# Designing a minibinder against a DUF2059 domain protein

A site rich in methionine poses an awkward chemical problem: its side chains are greasy but flexible, and offer no fixed shape to match. This site, on a DUF2059 domain-containing protein from Alphaproteobacteria, is mostly helical and mixes methionines with aromatic, amide and charged residues. The binder is a 65-residue miniprotein with three helices.

Target sequence: MRLKMGFALLFCLFAMPLAAQDLETSSATRFIESLPEVIRLGEDLQESGLAEGFQNALKPSAEHGFSPYQRGTDWMKTAAPESYQKMKDVAADHGFSDVDEWAKVGDQVMGAFMAMEMQNIPDESRAMAEQMTPDMLAQMPQAVREQIEGMKIMLAAIKDVPEQNIETVRPLVPDLKAVLGGQ

Starting binder sequence: MKKDFKYFFVFFFLEYLYYSLDPLEEYLEEEDDEDGGSSEILKILKKLVEFVEEILDSFYDSLFN

Here is the predicted structure of the unmutated complex.
């Protein structure tokens, strides 16, 4: 009994899919540290007249869900290739293998931050969105319907953020504020 | 709550939320005088807009306070 029971319990704990739950503190920290350089890229995009195209690429959709860092950097590949090259350099300088890895971590960090900030807000937005029937949405102008549908997708994604990701980001919030608020 | 785009490039979701309100608010202003059947939709939509504004205010206060 001594060895069989102990090993079985330990093996079951290690068999849990940790990769499906993983936002690593080191990855989140490196993403946050990259943000001053990313702010400068935003200046370049604005000066090049590309801000509107970027804004449109971020719209939540049923196909892409709500993954704005992945969507935004993917848009840059074709629409702003010089800015994409700069983003590659930023990602490499902060220990990411490519922009896709950087953007995935960005969506995890910022999604967790959003979920954390919303924990003290009543869950009325989900209830209100569920009160909007297809017949109600069909009575609205297309632009209004699309914004409501996008908000529903965004709010669902925030609600689905794993608690482990929130707890990983929570101690990093002061660093996030320092990087962004100090600018 | 007008913010510089360079900070919104870092906060991709704030950019979406900030610009998503304009069509909704314009629609609400145009339909505010309607009677009857659409008032329930407008009540729900007004509360949704207010909630999004509260989210934006909370994030800006948290990040820039």
């Amino acid at each position: 009994m001594r060895l069989k029971m102990g090993f079985a319990l330990l093996f079951c704990l290690f068999a849990m899919p940790l990769a499906a739950q993983d936002l690593e503190t080191s990855s989140a920290t490196r993403f946050i540290e990259s943000l001053p350089e990313v702010i400068r890229l935003g200046e370049d995009l604005q000066e090049s007249g590309l801000a509107e195209g970027f804004q449109n690429a971020l719209k939540p959709s049923a196909e892409h869900g709500f993954s704005p860092y992945q969507r935004g950097t993917d848009w840059m590949k074709t629409a702003a290739p010089e800015s994409y090259q700069k983003m590659k350099d930023v990602a490499a300088d902060h220990g990411f293998s490519d922009v896709d890895e950087w953007a995935k971590v960005g969506d995890q960090v910022m999604g967790a931050f959003m979920a954390m900030e919303m924990q003290n807000i009543p869950d009325e937005s989900r209830a209100m969105a569920e009160q909007m029937t297809p017949d109600m949405l069909a009575q609205m102008p297309q632009a209004v319907r699309e914004q409501i549908e996008g908000m529903k997708i965004m709010l669902a994604a925030i609600k689905d953020v794993p608690e482990q990701n929130i707890e990983t980001v929570r101690p990093l919030v002061p660093d996030l504020k320092a990087v962004l608020g100090g600018q | 709550m007008k913010k510089d785009f360079k900070y919104f490039f870092v906060f991709f979701f704030l950019e979406y939320l900030y610009y998503s309100l304009d069509p909704l608010e314009e629609y609400l202003e145009e339909e505010d005088d309607e009677d009857g059947g659409s008032s329930e939709i407008l009540k729900i939509l007004k509360k949704l807009v207010e909630f999004v504004e509260e989210i934006l205010d909370s994030f800006y206060d948290s990040l820039f306070n």

All structures and effects on binding here are a prediction model's presumably reasonable guesses, and none is measured. Each mutant is built on the running best, initially the starting design, and compared with it.

## Contacts along the three helices

The first mutant combines Val10Phe and Tyr16Phe. The binder's Val10 touches target Leu180, while its Tyr16 lies against target Pro60, Gly150 and Met151 and hydrogen-bonds to the backbone of Gln147 and Met151. Predicted binding is on a par with the running best, and neither mutation is kept. Phe10 only grazes target Tyr69. Phe16 loses the hydrogen bonds but keeps the ring in place, which may be what counts there.

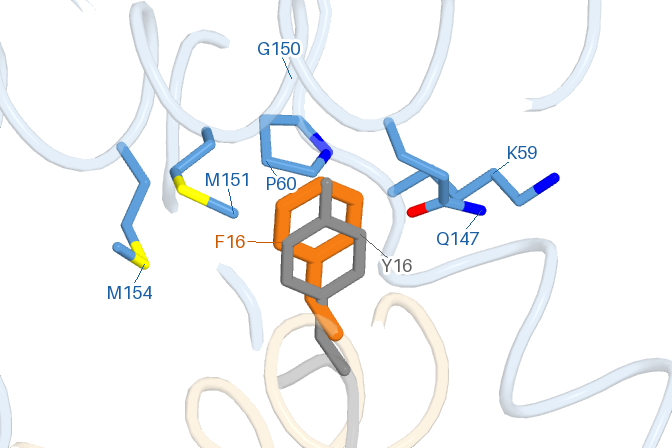
Tyr16Phe near target Pro60, Gln147, Gly150 and Met151, with the old side chain gray, the new one orange and target residues blue. Only one of the repeated predictions is pictured each time, with dashes for its possible hydrogen bonds; the text goes by what most predictions agree on, which may be fewer bonds.

Ile44Phe and Leu63Ile both alter the binder's third helix, where Ile44 meets target Met128 and Met132, and Leu63 meets target Phe113. The computed effect is favorable for binding, and both are carried forward. Phe44 adds target Met136 to its neighbors, and Ile63 adds Leu180. Pliable methionines mold well around an aromatic face, so the ring is a plausible contributor, though the two mutations cannot be separated.

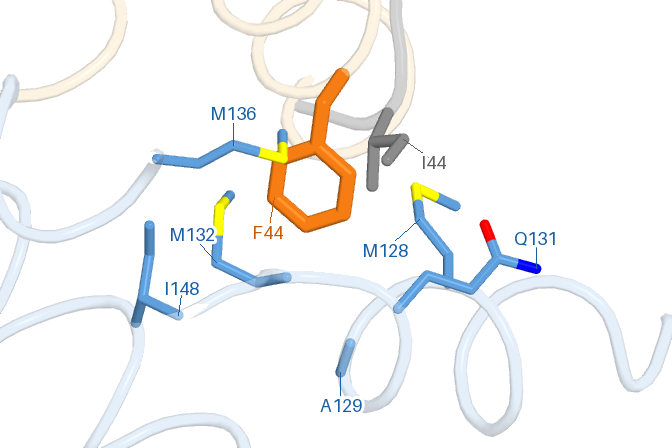
Ile44Phe among target Met128, Met132 and Met136.

Next come Phe5Ser, Pro23Ile and Phe64Asn. The binder's Phe5 has no stable partner, its Pro23 touches target Gln147, and its Phe64 touches target Gly181. This mutant is a predicted improvement and becomes the running best. Ile23 contacts target Ala143 as well as Gln147, while Ser5 and Asn64 merely brush Gln46 and Gly181. Removing a proline may steady the second helix, and the terminal rings may have offered little, but no one mutation can claim the gain.

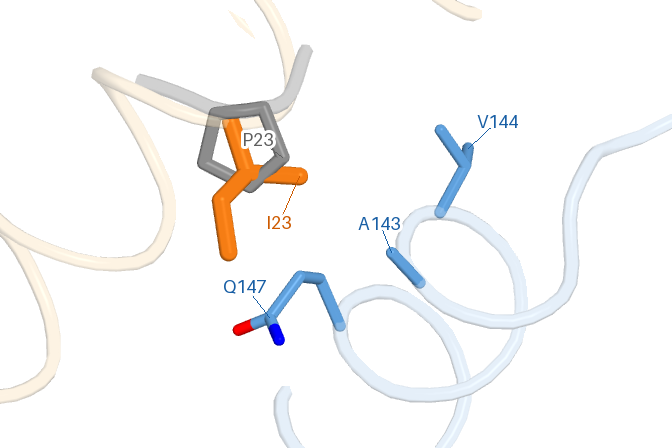
Pro23Ile beside target Ala143, Val144 and Gln147.

## The second helix, its preceding loop and the rim

Tyr16Phe is now made alone. In the running best, binder Tyr16 rests against target Lys59, Pro60 and Gly150 and retains its hydrogen bonds to the target backbone. With the mutation in place, affinity is expected to be essentially unchanged, so tyrosine stays. Phe16 sits among target Pro60, Gly150, Met151 and Met154. The hydroxyl appears dispensable, perhaps because its bonds only repay the cost of taking it out of water.

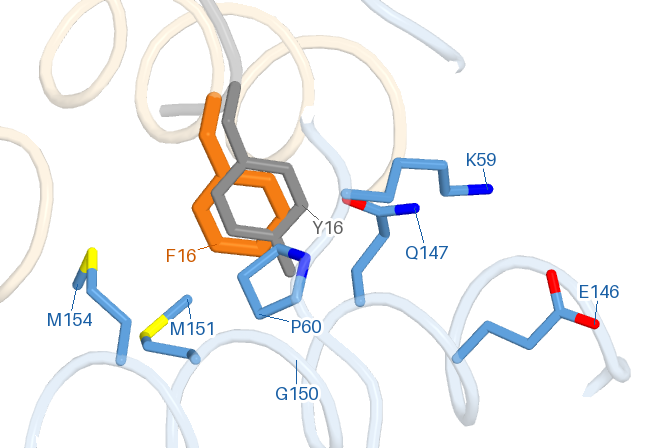
Tyr16Phe with target Lys59, Pro60, Gln147, Gly150, Met151 and Met154.

Phe11His changes the loop between the binder's first two helices, where Phe11 has no consistent target contact in this model. The prediction is parity with the running best, and the mutation is set aside. His11 reaches target Met110, but the smaller, more polar ring brings no evident advantage.

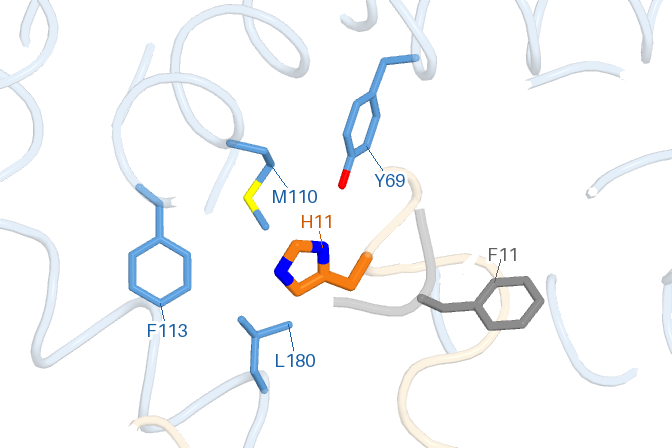
Phe11His near target Tyr69, Met110, Phe113 and Leu180, with the old binder laid onto the new pose.

Ile41Glu puts a charge on the binder's third helix, replacing a side chain that touches target Met136, Gln139 and Met140. The modelled effect on binding is neutral, and Ile41 remains. Glu41 gives up Met140, stays against Met136 and hydrogen-bonds to Gln139. This is probably a rim position, where a polar contact can stand in for a greasy one.

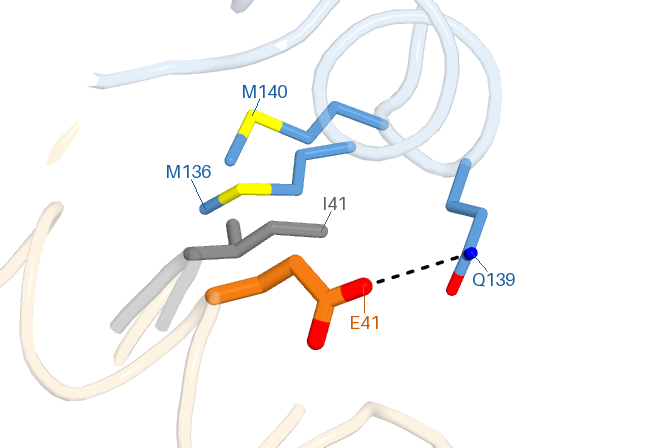
Ile41Glu next to target Met136, Gln139 and Met140.

## The Met114 patch, the Gln147 face and their flanks

Phe9Met is paired with Phe59Arg. Here the binder's Phe9 only skims target Tyr69, whereas its Phe59 lies across target Phe113, Met114 and Glu117. The pair is predicted to be a large regression and is dropped. Met9 enters a pocket formed by target Val38, Leu41, Gly42, Leu45, Phe54 and Met76. Arg59 forms a salt bridge with Glu117 but leaves Phe113, and binder Ser62 loses a hydrogen bond to target Lys177. A charge beside the nonpolar Met114 may cost more than the salt bridge returns, although Met9 is not cleared of blame.

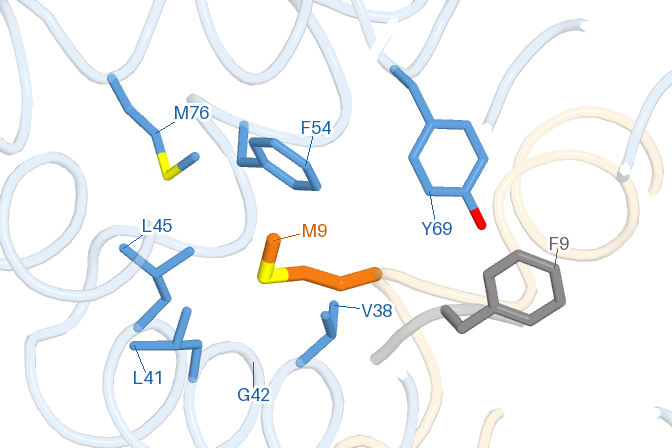
Phe9Met with target Val38, Leu41, Gly42, Leu45, Phe54, Tyr69 and Met76.

Ser20Thr adds a methyl group to a second-helix binder residue that touches and hydrogen-bonds to target Gln147. Once it is in the sequence, predicted affinity is higher, and Thr20 joins the running best. Threonine makes the same contacts as serine, so these alone do not explain the gain. Its branch may restrain the hydroxyl or subtly shift the helix: binder Phe13 now reaches target Ile158, and binder Tyr16 meets Met154, while a few other contacts lapse.

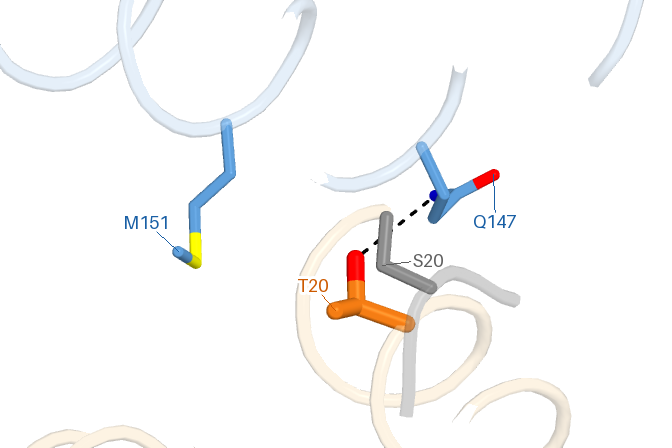
Ser20Thr beside target Gln147 and Met151.

Phe11Leu returns to the binder's loop, where Phe11 now nestles against target Met110, Phe113 and Met114. Computed binding matches the running best, which keeps its phenylalanine. Leu11 touches target Leu180 instead. Since histidine and leucine each substitute without apparent cost, the loop seems not to depend on one particular fit.

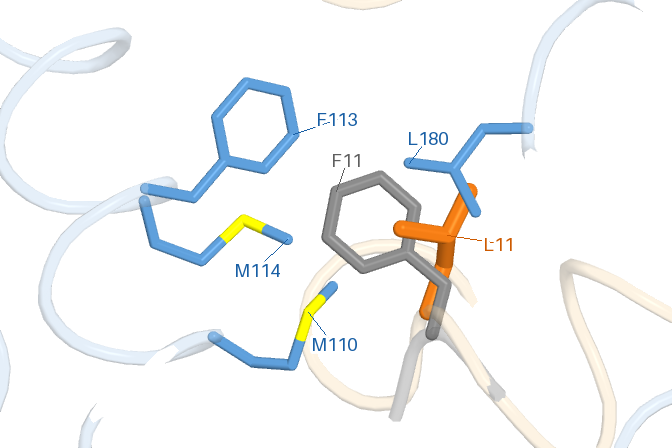
Phe11Leu near target Met110, Phe113, Met114 and Leu180.

Tyr27Arg and Ile63Val alter separate parts of the interface. Binder Tyr27 covers target Pro141 and Val144, and binder Ile63 touches target Leu180. The predicted effect is unfavorable, and both are discarded. Arg27 keeps the same neighbors, and Val63 touches Phe113 as well as Leu180, so the contacts give no clear cause. A charged side chain may cover proline and valine less well than a ring does, or the shorter Val63 may fit more loosely.

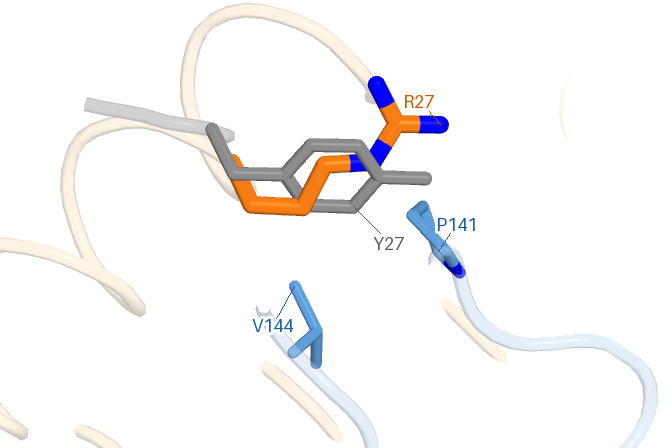
Tyr27Arg against target Pro141 and Val144.

Phe9Tyr, Tyr19Glu and Phe59Leu change one residue in each binder helix. Phe9 by now occupies the target pocket around Val38, Leu41 and Phe54, Tyr19 leans on target Gln147, and Phe59 meets target Met114 and Glu117. The mutant is computed to improve on the running best, and all three are carried forward. Tyr9 gives up most of the pocket, staying by Gly42 and hydrogen-bonding to target Gln46. Glu19 gains a salt bridge to target Lys59 and a hydrogen bond to Gln147. Leu59 keeps the old ring's partners and, unlike arginine, stays nonpolar. The new polar pairings are an attractive explanation, but this mutant does not isolate them.

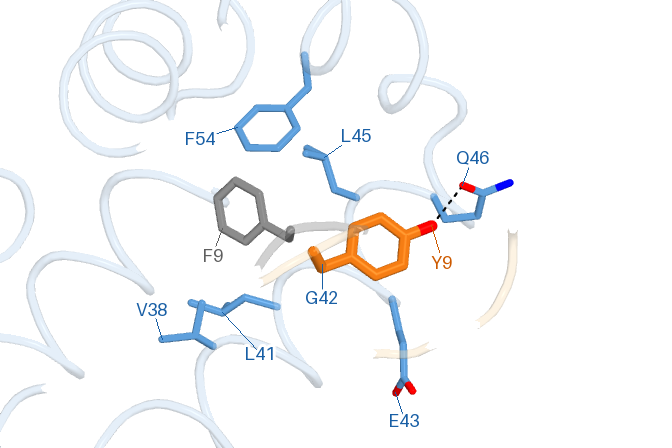
Phe9Tyr with target Val38, Leu41, Gly42, Leu45, Gln46 and Phe54.

## The nonpolar center and its surroundings

Phe13Leu, Tyr27Val and Glu54Tyr are made together. Binder Phe13 is enclosed by target Phe66, Met110, Gly111, Met114, Met154 and Ile158, and binder Tyr27 still covers Pro141 and Val144. Binder Glu54 touches target Ile121 and Pro122 and hydrogen-bonds to Ser125. Affinity is expected to be much lower, and none is retained. Leu13 reaches only Met114 and Met154, Val27 keeps its partners, and Tyr54 holds only Ile121. An underfilled pocket at position 13 is a likely cause, possibly compounded by the lost hydrogen bond and the missing ring at 27.

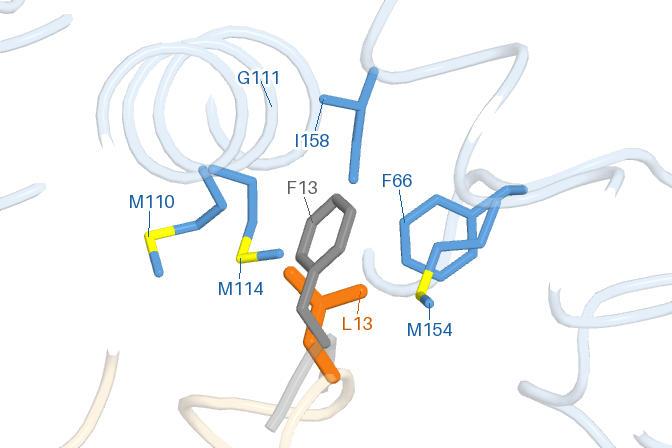
Phe13Leu among target Phe66, Met110, Gly111, Met114, Met154 and Ile158.

Lys3Gln, Lys6Glu and Lys47Phe remove positive charges from the binder. Lys3 has no lasting target contact, Lys6 grazes target Ile39, and Lys47 lies along target Met128. The modelled result is parity, so the lysines stay. Gln3 remains free, Glu6 touches Ile39, and Phe47 spreads over target Ser125, Met128 and Ala129. Meanwhile binder Phe44 loses Met128 and binder Glu54 loses its bond to Ser125, so the new ring may simply redistribute contact.

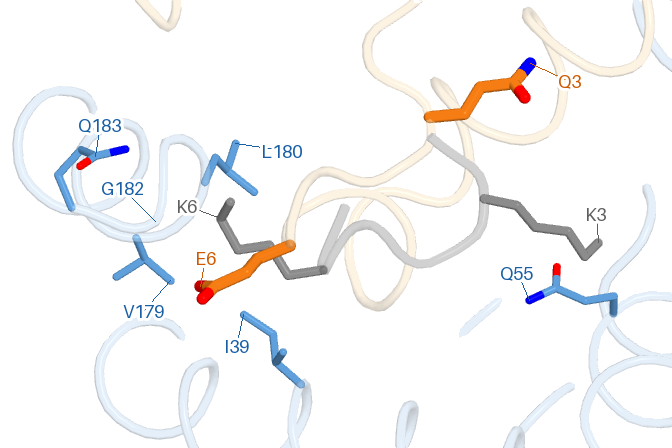
Lys6Glu and Lys3Gln with target Ile39, Gln55, Leu180 and Gln183.

Leu17Pro, Leu24Gln and Phe44Pro replace nonpolar residues in the binder's helices. Leu17 touches target Met154, Leu24 touches target Ile148, and Phe44 sits among target Met128, Met132 and Met136. The predicted effect is strongly unfavorable, and the mutant is dropped. The binder can no longer be placed reliably on the target, so there are no new contacts to interpret. Proline lacks the backbone NH that a helix needs, and disruption of the second and third helices is a reasonable suspicion. Gln24 may add to the damage.

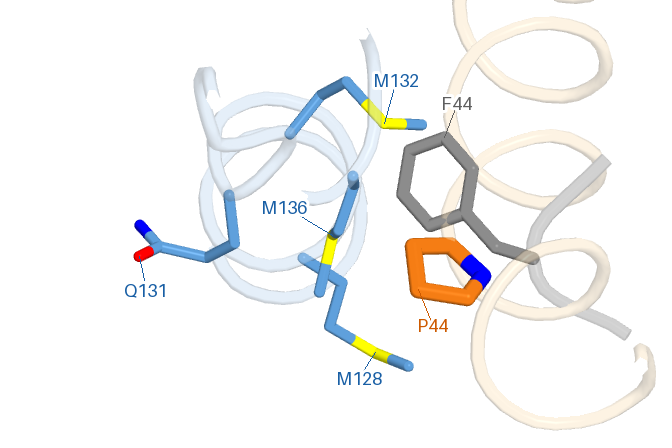
Phe44Pro with target Met128, Gln131, Met132 and Met136.

Phe13Val and Tyr16Phe are combined with Ser62Ala. Binder Phe13 fills its pocket, binder Tyr16 lies between target Pro60 and Met151 and hydrogen-bonds to Gln147, and binder Ser62 hydrogen-bonds to target Glu117 and Lys177. The prediction is a regression, leaving the running best intact. Val13 touches only target Phe66 and Met114, Phe16 keeps the ring contacts, and Ala62 rests on Phe113 and Glu117 without hydrogen bonds. Because Tyr16Phe is neutral alone in an earlier design, suspicion falls on the emptier pocket and the lost bonds at 62.

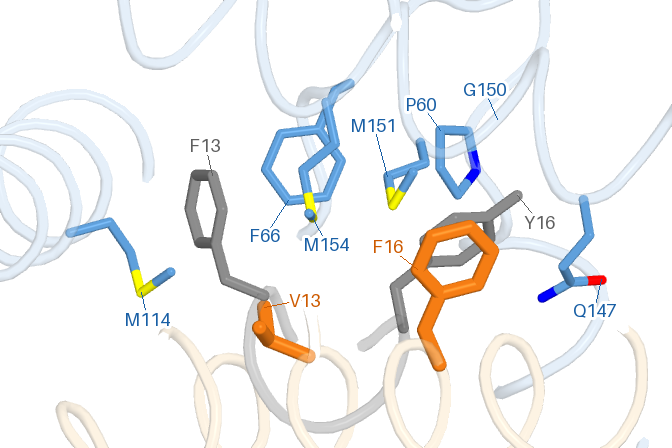
Tyr16Phe and Phe13Val near target Pro60, Phe66, Met114, Gln147, Met151 and Met154.

Another mutant carries Phe11Lys, Phe13Met and Glu19Asp. Binder Phe11 contacts target Met110, Phe113, Met114 and Leu180, beside the pocket holding Phe13, and binder Glu19 links target Lys59 and Gln147. With these mutations, computed affinity is lower, and all are left behind. Lys11 keeps only Leu180, hydrogen-bonding to its backbone. Met13 misses target Gly111 and Ile158, and the shorter Asp19 loses the salt bridge and hardly reaches Gln147. Any of these could contribute. Every replacement of Phe13 fills less of the pocket and accompanies a predicted loss, though always alongside other mutations.

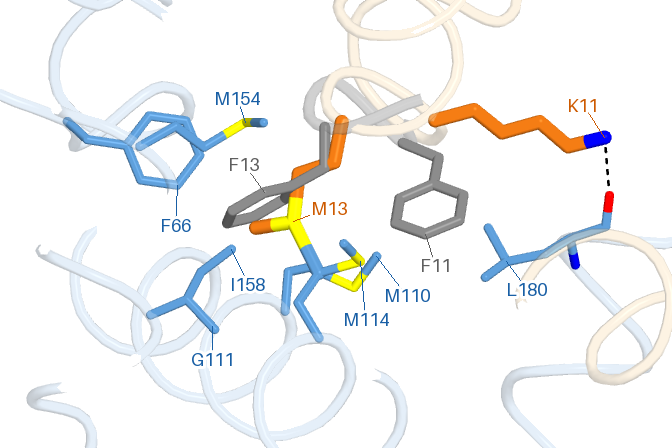
Phe13Met and Phe11Lys with target Phe66, Met110, Met114, Met154, Ile158 and Leu180.

## Polar contacts at Gln46 and Glu117

Tyr9Phe reverses an earlier mutation, removing the hydroxyl from a binder residue that touches target Gly42 and hydrogen-bonds to Gln46. Predicted binding is level with the running best, so Tyr9 stays. Phe9 settles back among target Val38, Leu41, Gly42, Phe54 and Met76. Burial and hydrogen bonding seem to be comparable options here, which suggests that the earlier three-mutation gain owes more to Glu19, Leu59 or both.

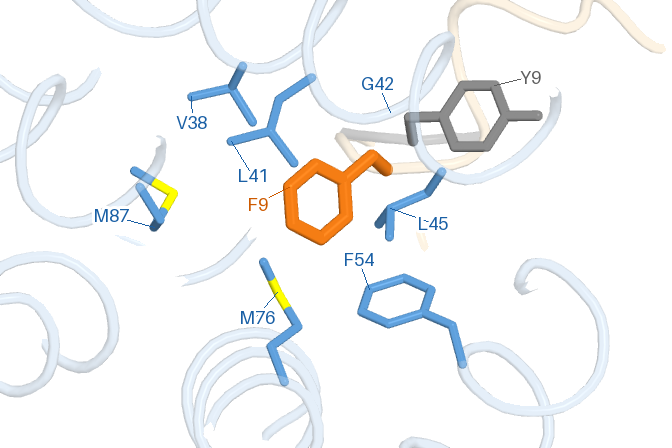
Tyr9Phe among target Val38, Leu41, Gly42, Phe54 and Met76.

Ser58Gln lengthens a third-helix binder residue that only brushes target Glu117, Asn120 and Ile121. The expected effect on binding is neutral, and the mutation is not adopted. Gln58 hydrogen-bonds to Glu117 and lies against Asn120 and Ile121. A flexible amide at the edge probably gains little by exchanging water for a protein partner.

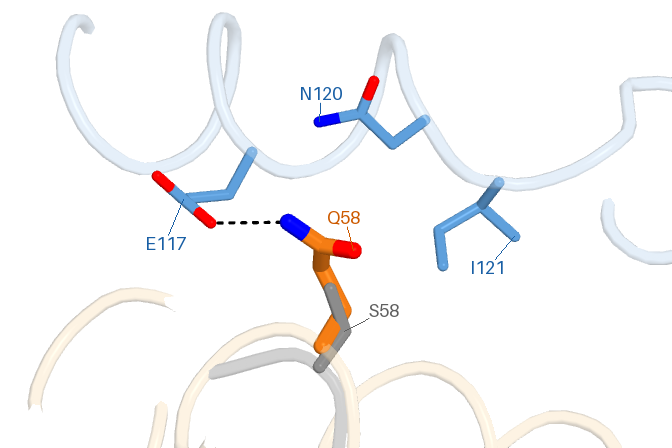
Ser58Gln beside target Glu117, Asn120 and Ile121.

## What the target wants

The best design overall is the mutant that introduces Phe9Tyr, Tyr19Glu and Phe59Leu, and it also carries Phe5Ser, Ser20Thr, Pro23Ile, Ile44Phe, Leu63Ile and Phe64Asn. Its predicted binding is far better than that of the starting design, and its interface is modelled with confidence.

Final binder sequence: MKKDSKYFYVFFFLEYLYETLDILEEYLEEEDDEDGGSSEILKFLKKLVEFVEEILDSLYDSINN

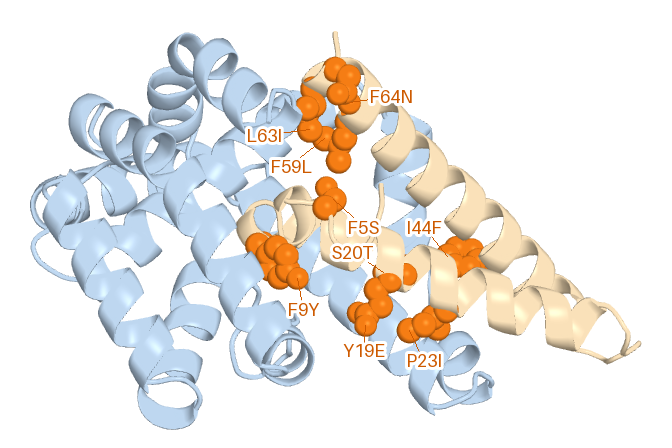
The whole final complex, with the target pale blue, the binder pale orange and side chains that differ from the start shown as orange spheres.

The predictions favor a nonpolar center with well-placed polar residues around it. On the binder, they favor phenylalanine at 13 for the pocket between target Phe66, Met114 and Ile158, either aromatic tested at 16, phenylalanine at 44 among the methionines, and nonpolar residues at 17, 23, 24, 59 and 63. Binder Phe12, Leu48, Phe51 and Ile55 also carry much of the modelled interface but are untested.

Around that center, the predictions favor threonine at 20 against target Gln147, the only gain traced to a single mutation. With less certainty, they support glutamate at 19, long enough to reach target Lys59, along with Tyr27, Glu54 and Ser62. Position 9 accepts tyrosine or phenylalanine, and binder positions 3, 6, 11, 41, 47 and 58 tolerate some change without predicted benefit.

The changes to avoid, all inferred from combined mutations, are prolines within the helices, nonaromatic replacements at 13, arginine at 27 or 59, and shortening Glu19. An added salt bridge or hydrogen bond does not by itself ensure better predicted binding on this target.